# A nanobody interface on a bifidobacterial RICIN domain-containing protein

A valine on a helix near the target's N terminus marked the site, lying where the binder's framework, CDR2 and CDR3 converged. The target was a RICIN domain-containing protein from Bifidobacterium adolescentis, and the binder was a 117-residue nanobody.

Target sequence: MSGQTDRDVLDALAKKHRSDLADGTYVVASALDGGKVLDVSNGSHDNGANVQLWTSNGTTAQKWMMSHDKKGYVTLTNTGSGKPMDVRYGEAHEGTSIQQWDSNGTRSQKWIAIQDGSSYKFVSALNSSLVLDVRYGETTNGTNVQLWTSNNSKAQQWTFFPSPAMH

Starting nanobody: EVQLVESGGGLVQPGGSLRLSCAASGGTFSSVVTGWFRQAPGKEREFVAAILSAFNSTAYADSVKGRFTISADNSKNTAYLQMNSLKPEDTAVYYCAKLNINLNTDWGQGTLVTVSS

Backbone model:
């Protein structure tokens, strides 16, 4: 089937990188601006709510529980809504926006965390060439987060700050 | 359209080494992922190695880990597979693959590697 070659590569990468980033709860900041973090728009609990860049504010809309599956893929679950980060419609192309959606076990909700120095890139489990990216490298509140072809820009690098449920 | 040409296959004794090359030409190169796959007689094509040059990352099938090394020279649009400590079970046609962002795969014609005494 179309994409099996890419899935074979992804499975090998997930296995190789399974220990790059430990399970835990995190605030996820852009390397473009450490004060700007992954955020569920309006703190929504709804399916389809957009994931965006926003000023860090300590809310559960900005806290993500990360866990690995047996193959080494990660899921990022918003602690406010209980919903994982999800590639809209499972569309593996440049510019696809990121939402939250009920857990469904699909590759739309799975990523590979690859360490790059003190930061991480997140490869979509849908396409080995596509990573989590800040659109146009902008850091204004509400800036869209998307899939984009992997490059060397800070728009595709993320710093993880542990944020345990208690002190 | 991209053209992929593998070379470097041949007959080698167990324990020997070969270096495969995959030269890419023509077309528009949008792929950041290059891989090697192989197909032995009567078996399905299987993953061998991949290099993601934008990540400077490589991955290998368990059966070749530690013996094979994938690399790339982007200035020559060429990928390599260094195969050391070859075993009879490595006998196969080896295919270079360029994984496109649209999930179509560009394949070379293959190069035969035979490991036999």
């Amino acid at each position: 089937m179309s994409g099996q070659t890419d899935r074979d590569v992804l499975d090998a990468l997930a296995k190789k990188h399974r220990s790059d980033l430990a399970d835990g709860t995190y605030v996820v900041a852009s390397a473009l601006d450490g004060g700007k973090v992954l955020d569920v728009s309006n703190g929504s609990h709804d399916n389809g709510a957009n994931v965006q860049l926003w000023t860090s504010n300590g809310t559960t809309a900005q806290k993500w529980m990360m866990s690995h599956d047996k193959k080494g893929y990660v899921t990022l679950t918003n602690t406010g809504s209980g919903k994982p980060m999800d590639v809209r419609y499972g569309e593996a192309h440049e510019g696809t926006s990121i939402q939250q959606w009920d857990s469904n076990g699909t590759r739309s909700q799975k990523w590979i965390a690859i360490q790059d120095g003190s930061s991480y890139k997140f490869v979509s489990a849908l396409n080995s060439s596509l990573v989590l990216d800040v659109r146009y490298g902008e850091t204004t509140n509400g800036t869209n987060v998307q899939l984009w072809t992997s490059n060397n820009s800070k728009a595709q690098q993320w710093t993880f700050f542990p944020s345990p449920a208690m002190h | 359209e991209v053209q992929l040409v593998e070379s470097g296959g041949g007959l080698v004794q167990p324990g020997g080494s070969l270096r495969l090359s995959c030269a890419a030409s023509g077309g528009t190169f949008s792929s950041v992922v290059t891989g090697w796959f192989r197909q032995a007689p009567g078996k399905e094509r299987e993953f061998v190695a991949a290099i993601l040059s934008a990540f400077n990352s490589t991955a290998y099938a368990d059966s070749v880990k530690g013996r094979f090394t994938i690399s790339a020279d982007n200035s020559k649009n060429t990928a390599y597979l260094q195969m050391n400590s070859l075993k009879p079970e490595d006998t196969a046609v080896y295919y270079c693959a360029k994984l496109n962002i649209n999930l179509n795969t560009d394949w070379g014609q293959g190069t035969l590697v035979t490991v036999s005494s």

All structures and binding effects described here were computed rather than measured. Each candidate carried substitutions in the template, the best nanobody design at that point. Residues were numbered sequentially along each chain, not by an antibody scheme.

## Nonpolar contacts of the CDRs

The first candidate changed CDR3 isoleucine 101 to threonine. The isoleucine had rested against target Glu94 and Leu130, with its backbone hydrogen-bonded to Asn127. Predicted binding trailed that of the template. Threonine kept the backbone bond but lost the packing, suggesting that the position needed a larger, nonpolar side chain.

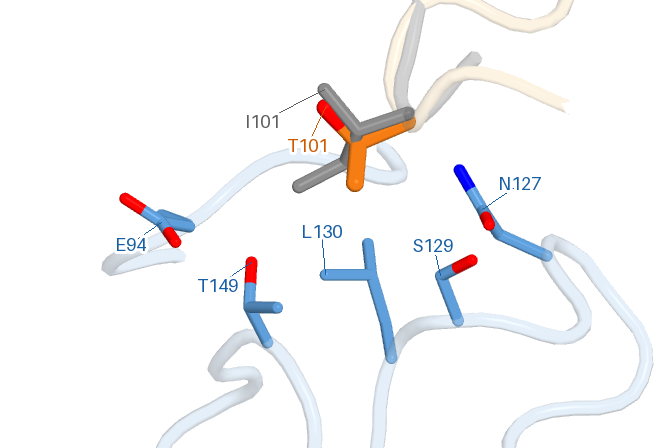
Isoleucine 101 to threonine, with the old side chain in gray, the new one in orange and target residues, including Glu94, Asn127 and Leu130, in blue. Each close-up shows one of several predicted models, with close polar atoms joined by dashes; the description keeps to bonds found in a majority of the models.

In CDR2, leucine 52, which contacted target Leu13, was changed to phenylalanine. Predicted affinity stayed about level, and the template was kept. The ring reached target Val9 as well as Leu13, so the helix apparently accommodated either hydrophobic residue.

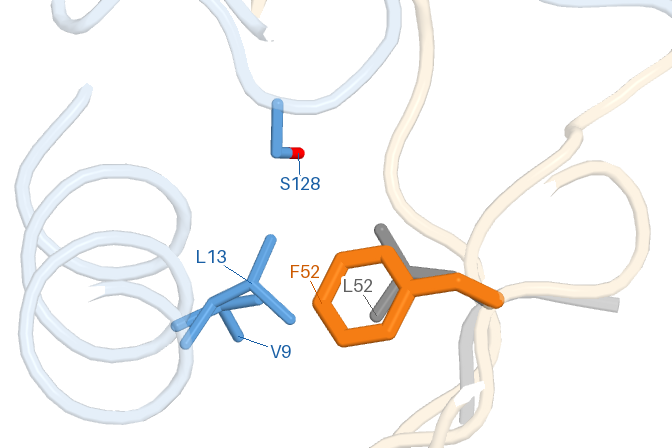
Leucine 52 to phenylalanine, beside target Val9, Leu13 and Ser128.

The next candidate combined leucine 52 to phenylalanine, phenylalanine 55 to leucine and leucine 103 to alanine. On the target, these positions had met, respectively, Leu13; a patch of Ile114, Lys121, Val123, Val131 and Ser150; and Asp6 and Asn127. Modelled in complex, the variant seemed a stronger binder, and it became the template.

Phe52 again spanned target Val9 and Leu13, Leu55 retained only target Lys121 and Val123, and the Ala103 backbone hydrogen-bonded to target Ser2. Since Phe52 alone had been neutral, the smaller side chains may have relieved crowding, but no single substitution could be credited.

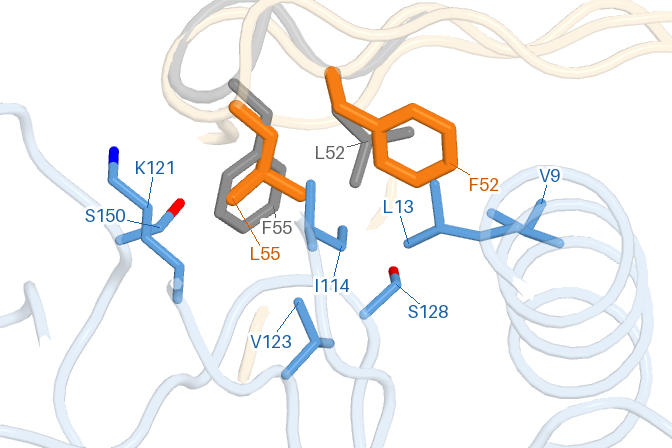
Phenylalanine 55 to leucine and leucine 52 to phenylalanine, with target Val9, Leu13, Lys121 and Val123.

CDR1 valine 33, lying against target Ser128 and Ser129, was changed to isoleucine. Against the template, this candidate lost on predicted affinity. Isoleucine met the same serines, but binder Val32 lost its contact with Ser129, so the added bulk may have displaced its neighbour.

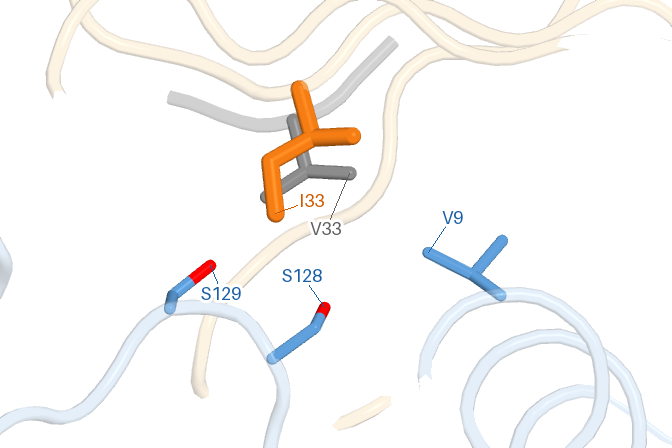
Valine 33 to isoleucine, near target Val9, Ser128 and Ser129.

## The CDR2 turn

Alanine 54 was changed to glycine. The alanine had touched target Ser150 and Asn151 and made a backbone hydrogen bond to Lys121. With glycine present, computed binding appeared enhanced, and the substitution was carried forward. Gly54 formed a backbone-to-backbone hydrogen bond with target Asn152, while binder Leu55 gained contact with Ser150. Glycine's flexibility probably let the turn settle against this target loop.

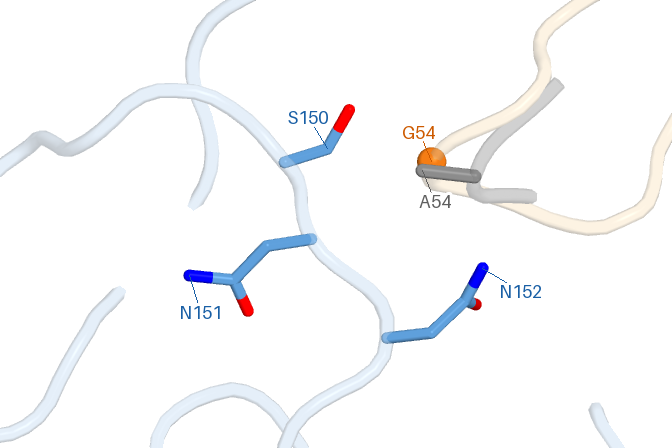
Alanine 54 to glycine, beside target Ser150, Asn151 and Asn152.

Serine 57, hydrogen-bonded to target Lys16 and His17, was changed to aspartate. The prediction was for stronger binding, and this candidate became the template. Asp57 kept the His17 bond and formed a salt bridge with Lys16, although binder Thr58 gave up a hydrogen bond to that lysine. A negative charge likely suited this basic end of the helix.

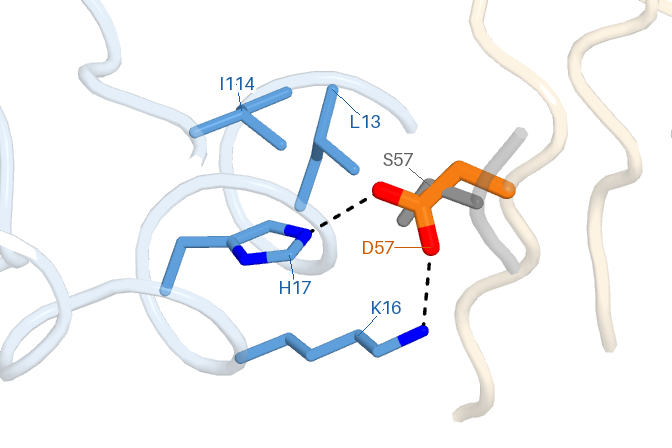
Serine 57 to aspartate, with target Leu13, Lys16 and His17.

Asparagine 56, which only grazed target Asn152, was changed to methionine. Predicted binding resembled that of the template, and the substitution was not adopted. Methionine lay against Asn152, but nonpolar contact with a polar loop residue presumably offered little.

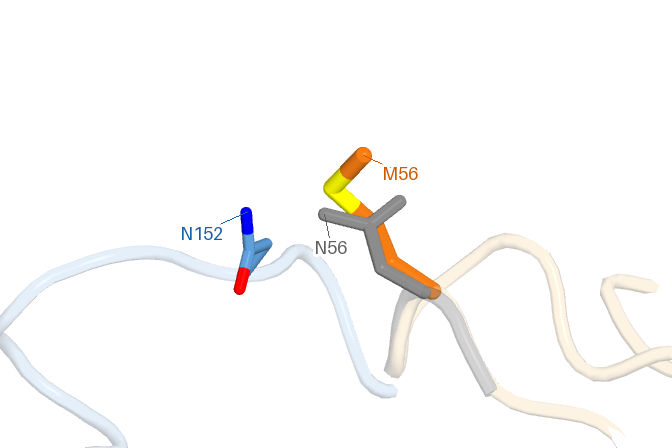
Asparagine 56 to methionine, next to target Asn152.

## CDR3 and the surface around the target helix

Asparagine 100, in marginal contact with target Asn127, was changed to leucine. Computed affinity was essentially unchanged, and the template stood. Leucine was just as peripheral, consistent with a side chain contributing little to the interface.

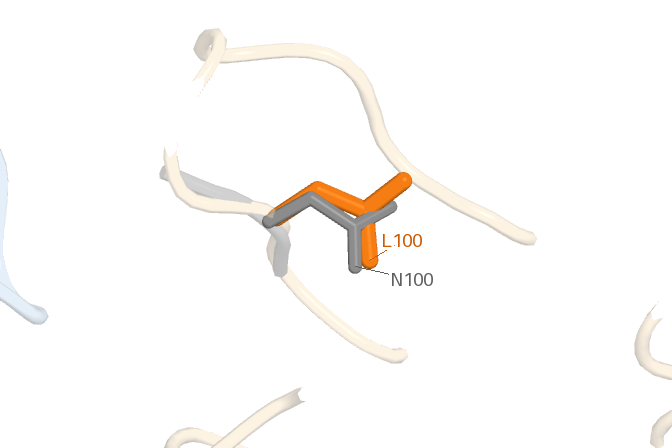
Asparagine 100 to leucine, with no target residue close enough to be drawn.

Another candidate joined valine 33 to histidine, alanine 59 to valine and alanine 103 to tyrosine. Val33 had contacted target Ser128 and Ser129, Ala59 had met target Ala12 and Leu13, and Ala103 had skimmed target Ser2, Gly3 and Asn127. As modelled, this variant seemed a far weaker binder than the template.

His33 scarcely reached the serines, Val59 kept the same partners, and Tyr103 hydrogen-bonded to target Ser2 and Gly3 and leaned on Asp6. Binder Val32, Ala50 and Leu55 also lost contacts. The combined bulk may have shifted the binder, though the individual effects could not be separated.

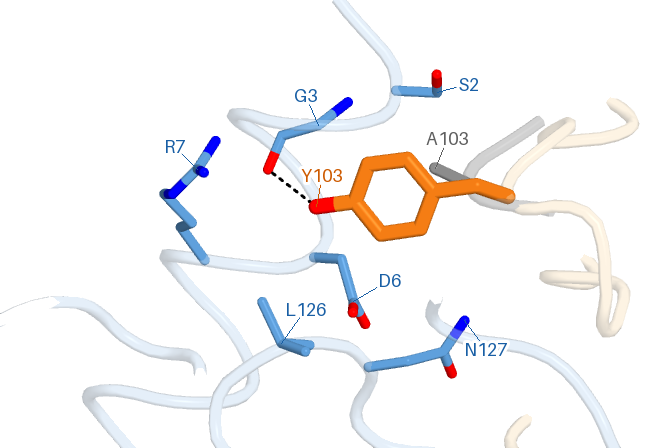
Alanine 103 to tyrosine, with target Ser2, Gly3, Asp6 and Asn127.

Alanine 50, which sat against target Val9, was changed to arginine. Against the template, the candidate lost heavily on predicted affinity. Its placement on the target was too uncertain for contacts to be assigned. A long, charged side chain plausibly could not fit where a methyl group had met the valine.

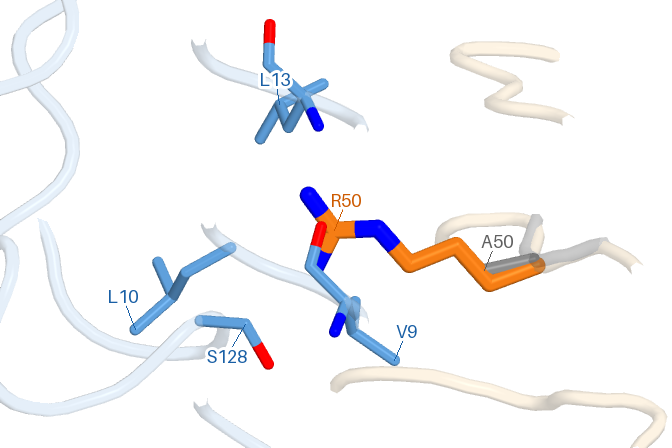
Alanine 50 to arginine, laid onto the template's pose near target Val9, Leu10 and Leu13.

Leucine 99, nestled against target Thr5, Asp6 and Val9, was changed to lysine. With lysine present, modelled binding appeared diminished. Lys99 formed a salt bridge with Asp6 and touched target Met1, but no longer met Thr5 or Val9. The ion pair apparently did not repay the lost nonpolar packing.

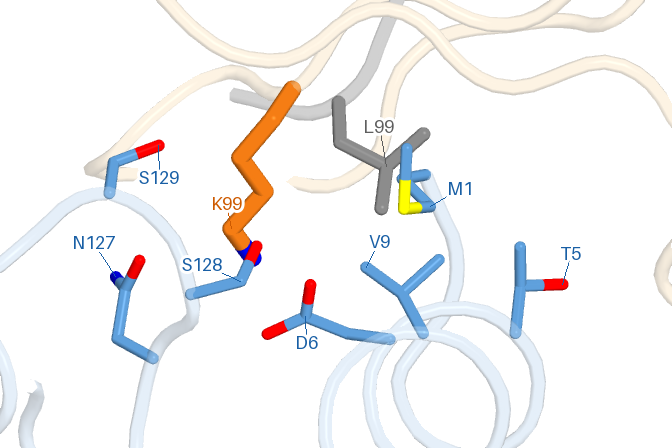
Leucine 99 to lysine, among target Met1, Thr5, Asp6 and Val9.

## CDR2 between helix, strands and loop

Phenylalanine 52, in contact with target Val9 and Leu13, was changed to tyrosine. The prediction was for reduced binding. Tyrosine kept both contacts and hydrogen-bonded to the Val9 backbone, while binder Ala59 parted from Leu13. Accommodating the hydroxyl may have cost more than its bond returned.

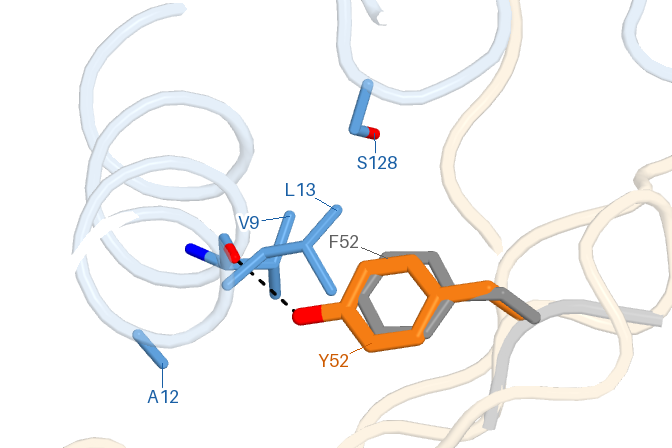
Phenylalanine 52 to tyrosine, beside target Val9, Ala12 and Leu13.

The same phenylalanine 52, spanning target Val9 and Leu13, was then changed to arginine. Predicted binding fell far behind that of the template. Arg52 hydrogen-bonded to target Ser150 but left Val9 and approached the positive charge of Lys121. Binder Gly54 also lost its backbone pairing with target Asn152. Repulsion and poorer hydrophobic packing probably both contributed.

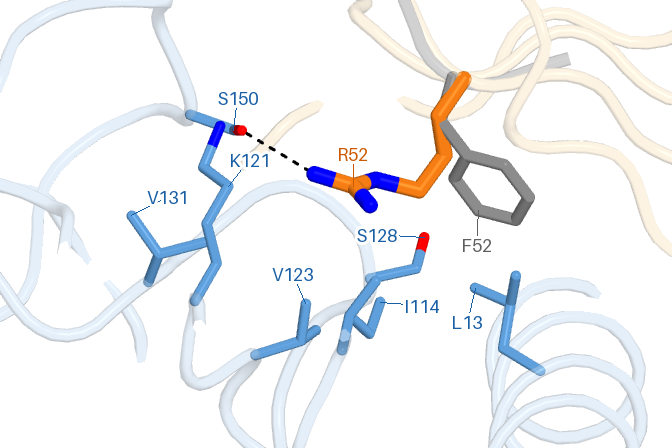
Phenylalanine 52 to arginine, with target Leu13, Lys121 and Ser150.

Leucine 55 was changed to tyrosine. The leucine had touched target Val123 and Ser150, with a backbone hydrogen bond to Lys121. Computed affinity dropped sharply relative to the template. Tyrosine reached further, to target Leu13, Ile114 and the Ser128 backbone, but the bond to Lys121 disappeared. The large ring may have wedged the loop out of position despite its broader contact.

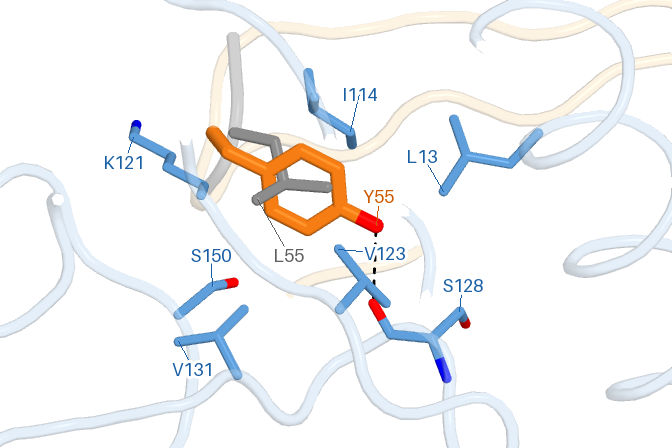
Leucine 55 to tyrosine, among target Leu13, Ile114, Lys121, Val123 and Ser128.

A further candidate combined glycine 54 to glutamine, alanine 59 to isoleucine and alanine 103 to asparagine. Gly54 had bonded to target Asn152, Ala59 had rested on target Ala12 and Leu13, and Ala103 had brushed target Ser2, Gly3 and Asn127. In the modelled complex, the variant seemed a much weaker binder than the template.

Gln54 hydrogen-bonded to target Lys121 and Asn152 but lacked glycine's backbone pairing. Ile59 extended to target Val9 and Lys16, and Asn103 engaged target Met1 and Asn127. Binder Leu55 lost its bond to Lys121 and its contact with Val123, suggesting a distorted CDR2, although no substitution could be singled out.

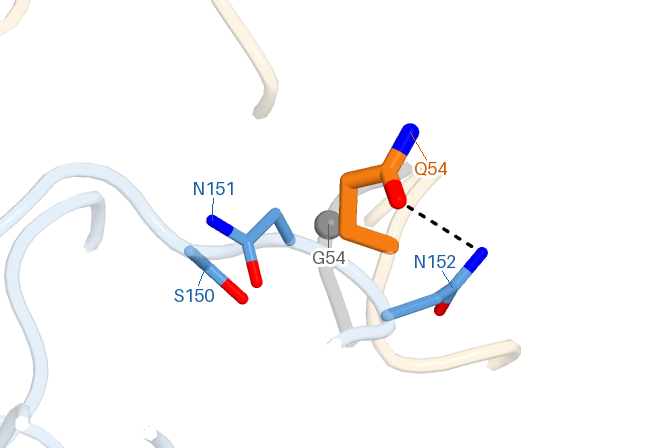
Glycine 54 to glutamine, beside target Ser150, Asn151 and Asn152.

## The assembled interface

The best design was the template established by serine 57 to aspartate, which also carried Phe52, Gly54, Leu55 and Ala103. It was predicted to bind far better than the starting nanobody, and its interface was modelled with confidence.

Final sequence: EVQLVESGGGLVQPGGSLRLSCAASGGTFSSVVTGWFRQAPGKEREFVAAIFSGLNDTAYADSVKGRFTISADNSKNTAYLQMNSLKPEDTAVYYCAKLNINANTDWGQGTLVTVSS

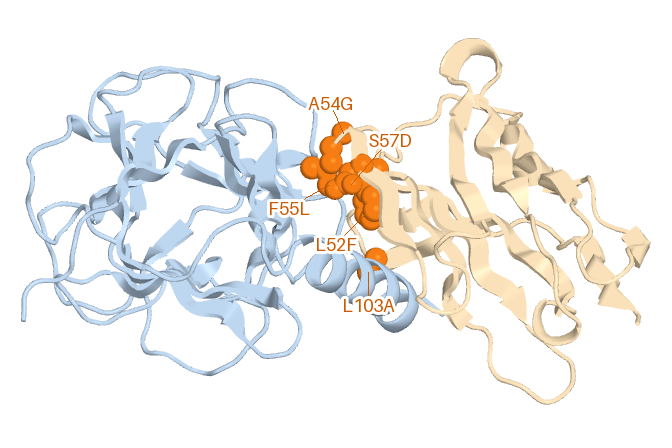
The whole final complex, with the target in pale blue, the binder in pale orange and side chains that differ from the start as orange spheres.

The predictions favored nonpolar cover for target Thr5, Val9, Ala12 and Leu13. The binder supplied it through a small Ala50, leucine or phenylalanine at 52, and Leu99, supported by Ala59 and the unvaried framework residues Phe37, Phe47 and Trp107. Against the target loops, the preferred binder residues were a compact Val33, a hydrophobic Ile101 and a Gly54 able to pair with the backbone of target Asn152. Leucine was favored over tyrosine at binder position 55, and an acidic residue at 57 complemented target Lys16. Binder positions 56 and 100 seemed indifferent to the substitutions tried.

The predictions disfavored positive charge at binder positions 50, 52 and 99, tyrosine at 52 or 55, and added bulk at 33. New contacts often failed to help when they came at the expense of existing packing or backbone hydrogen bonds.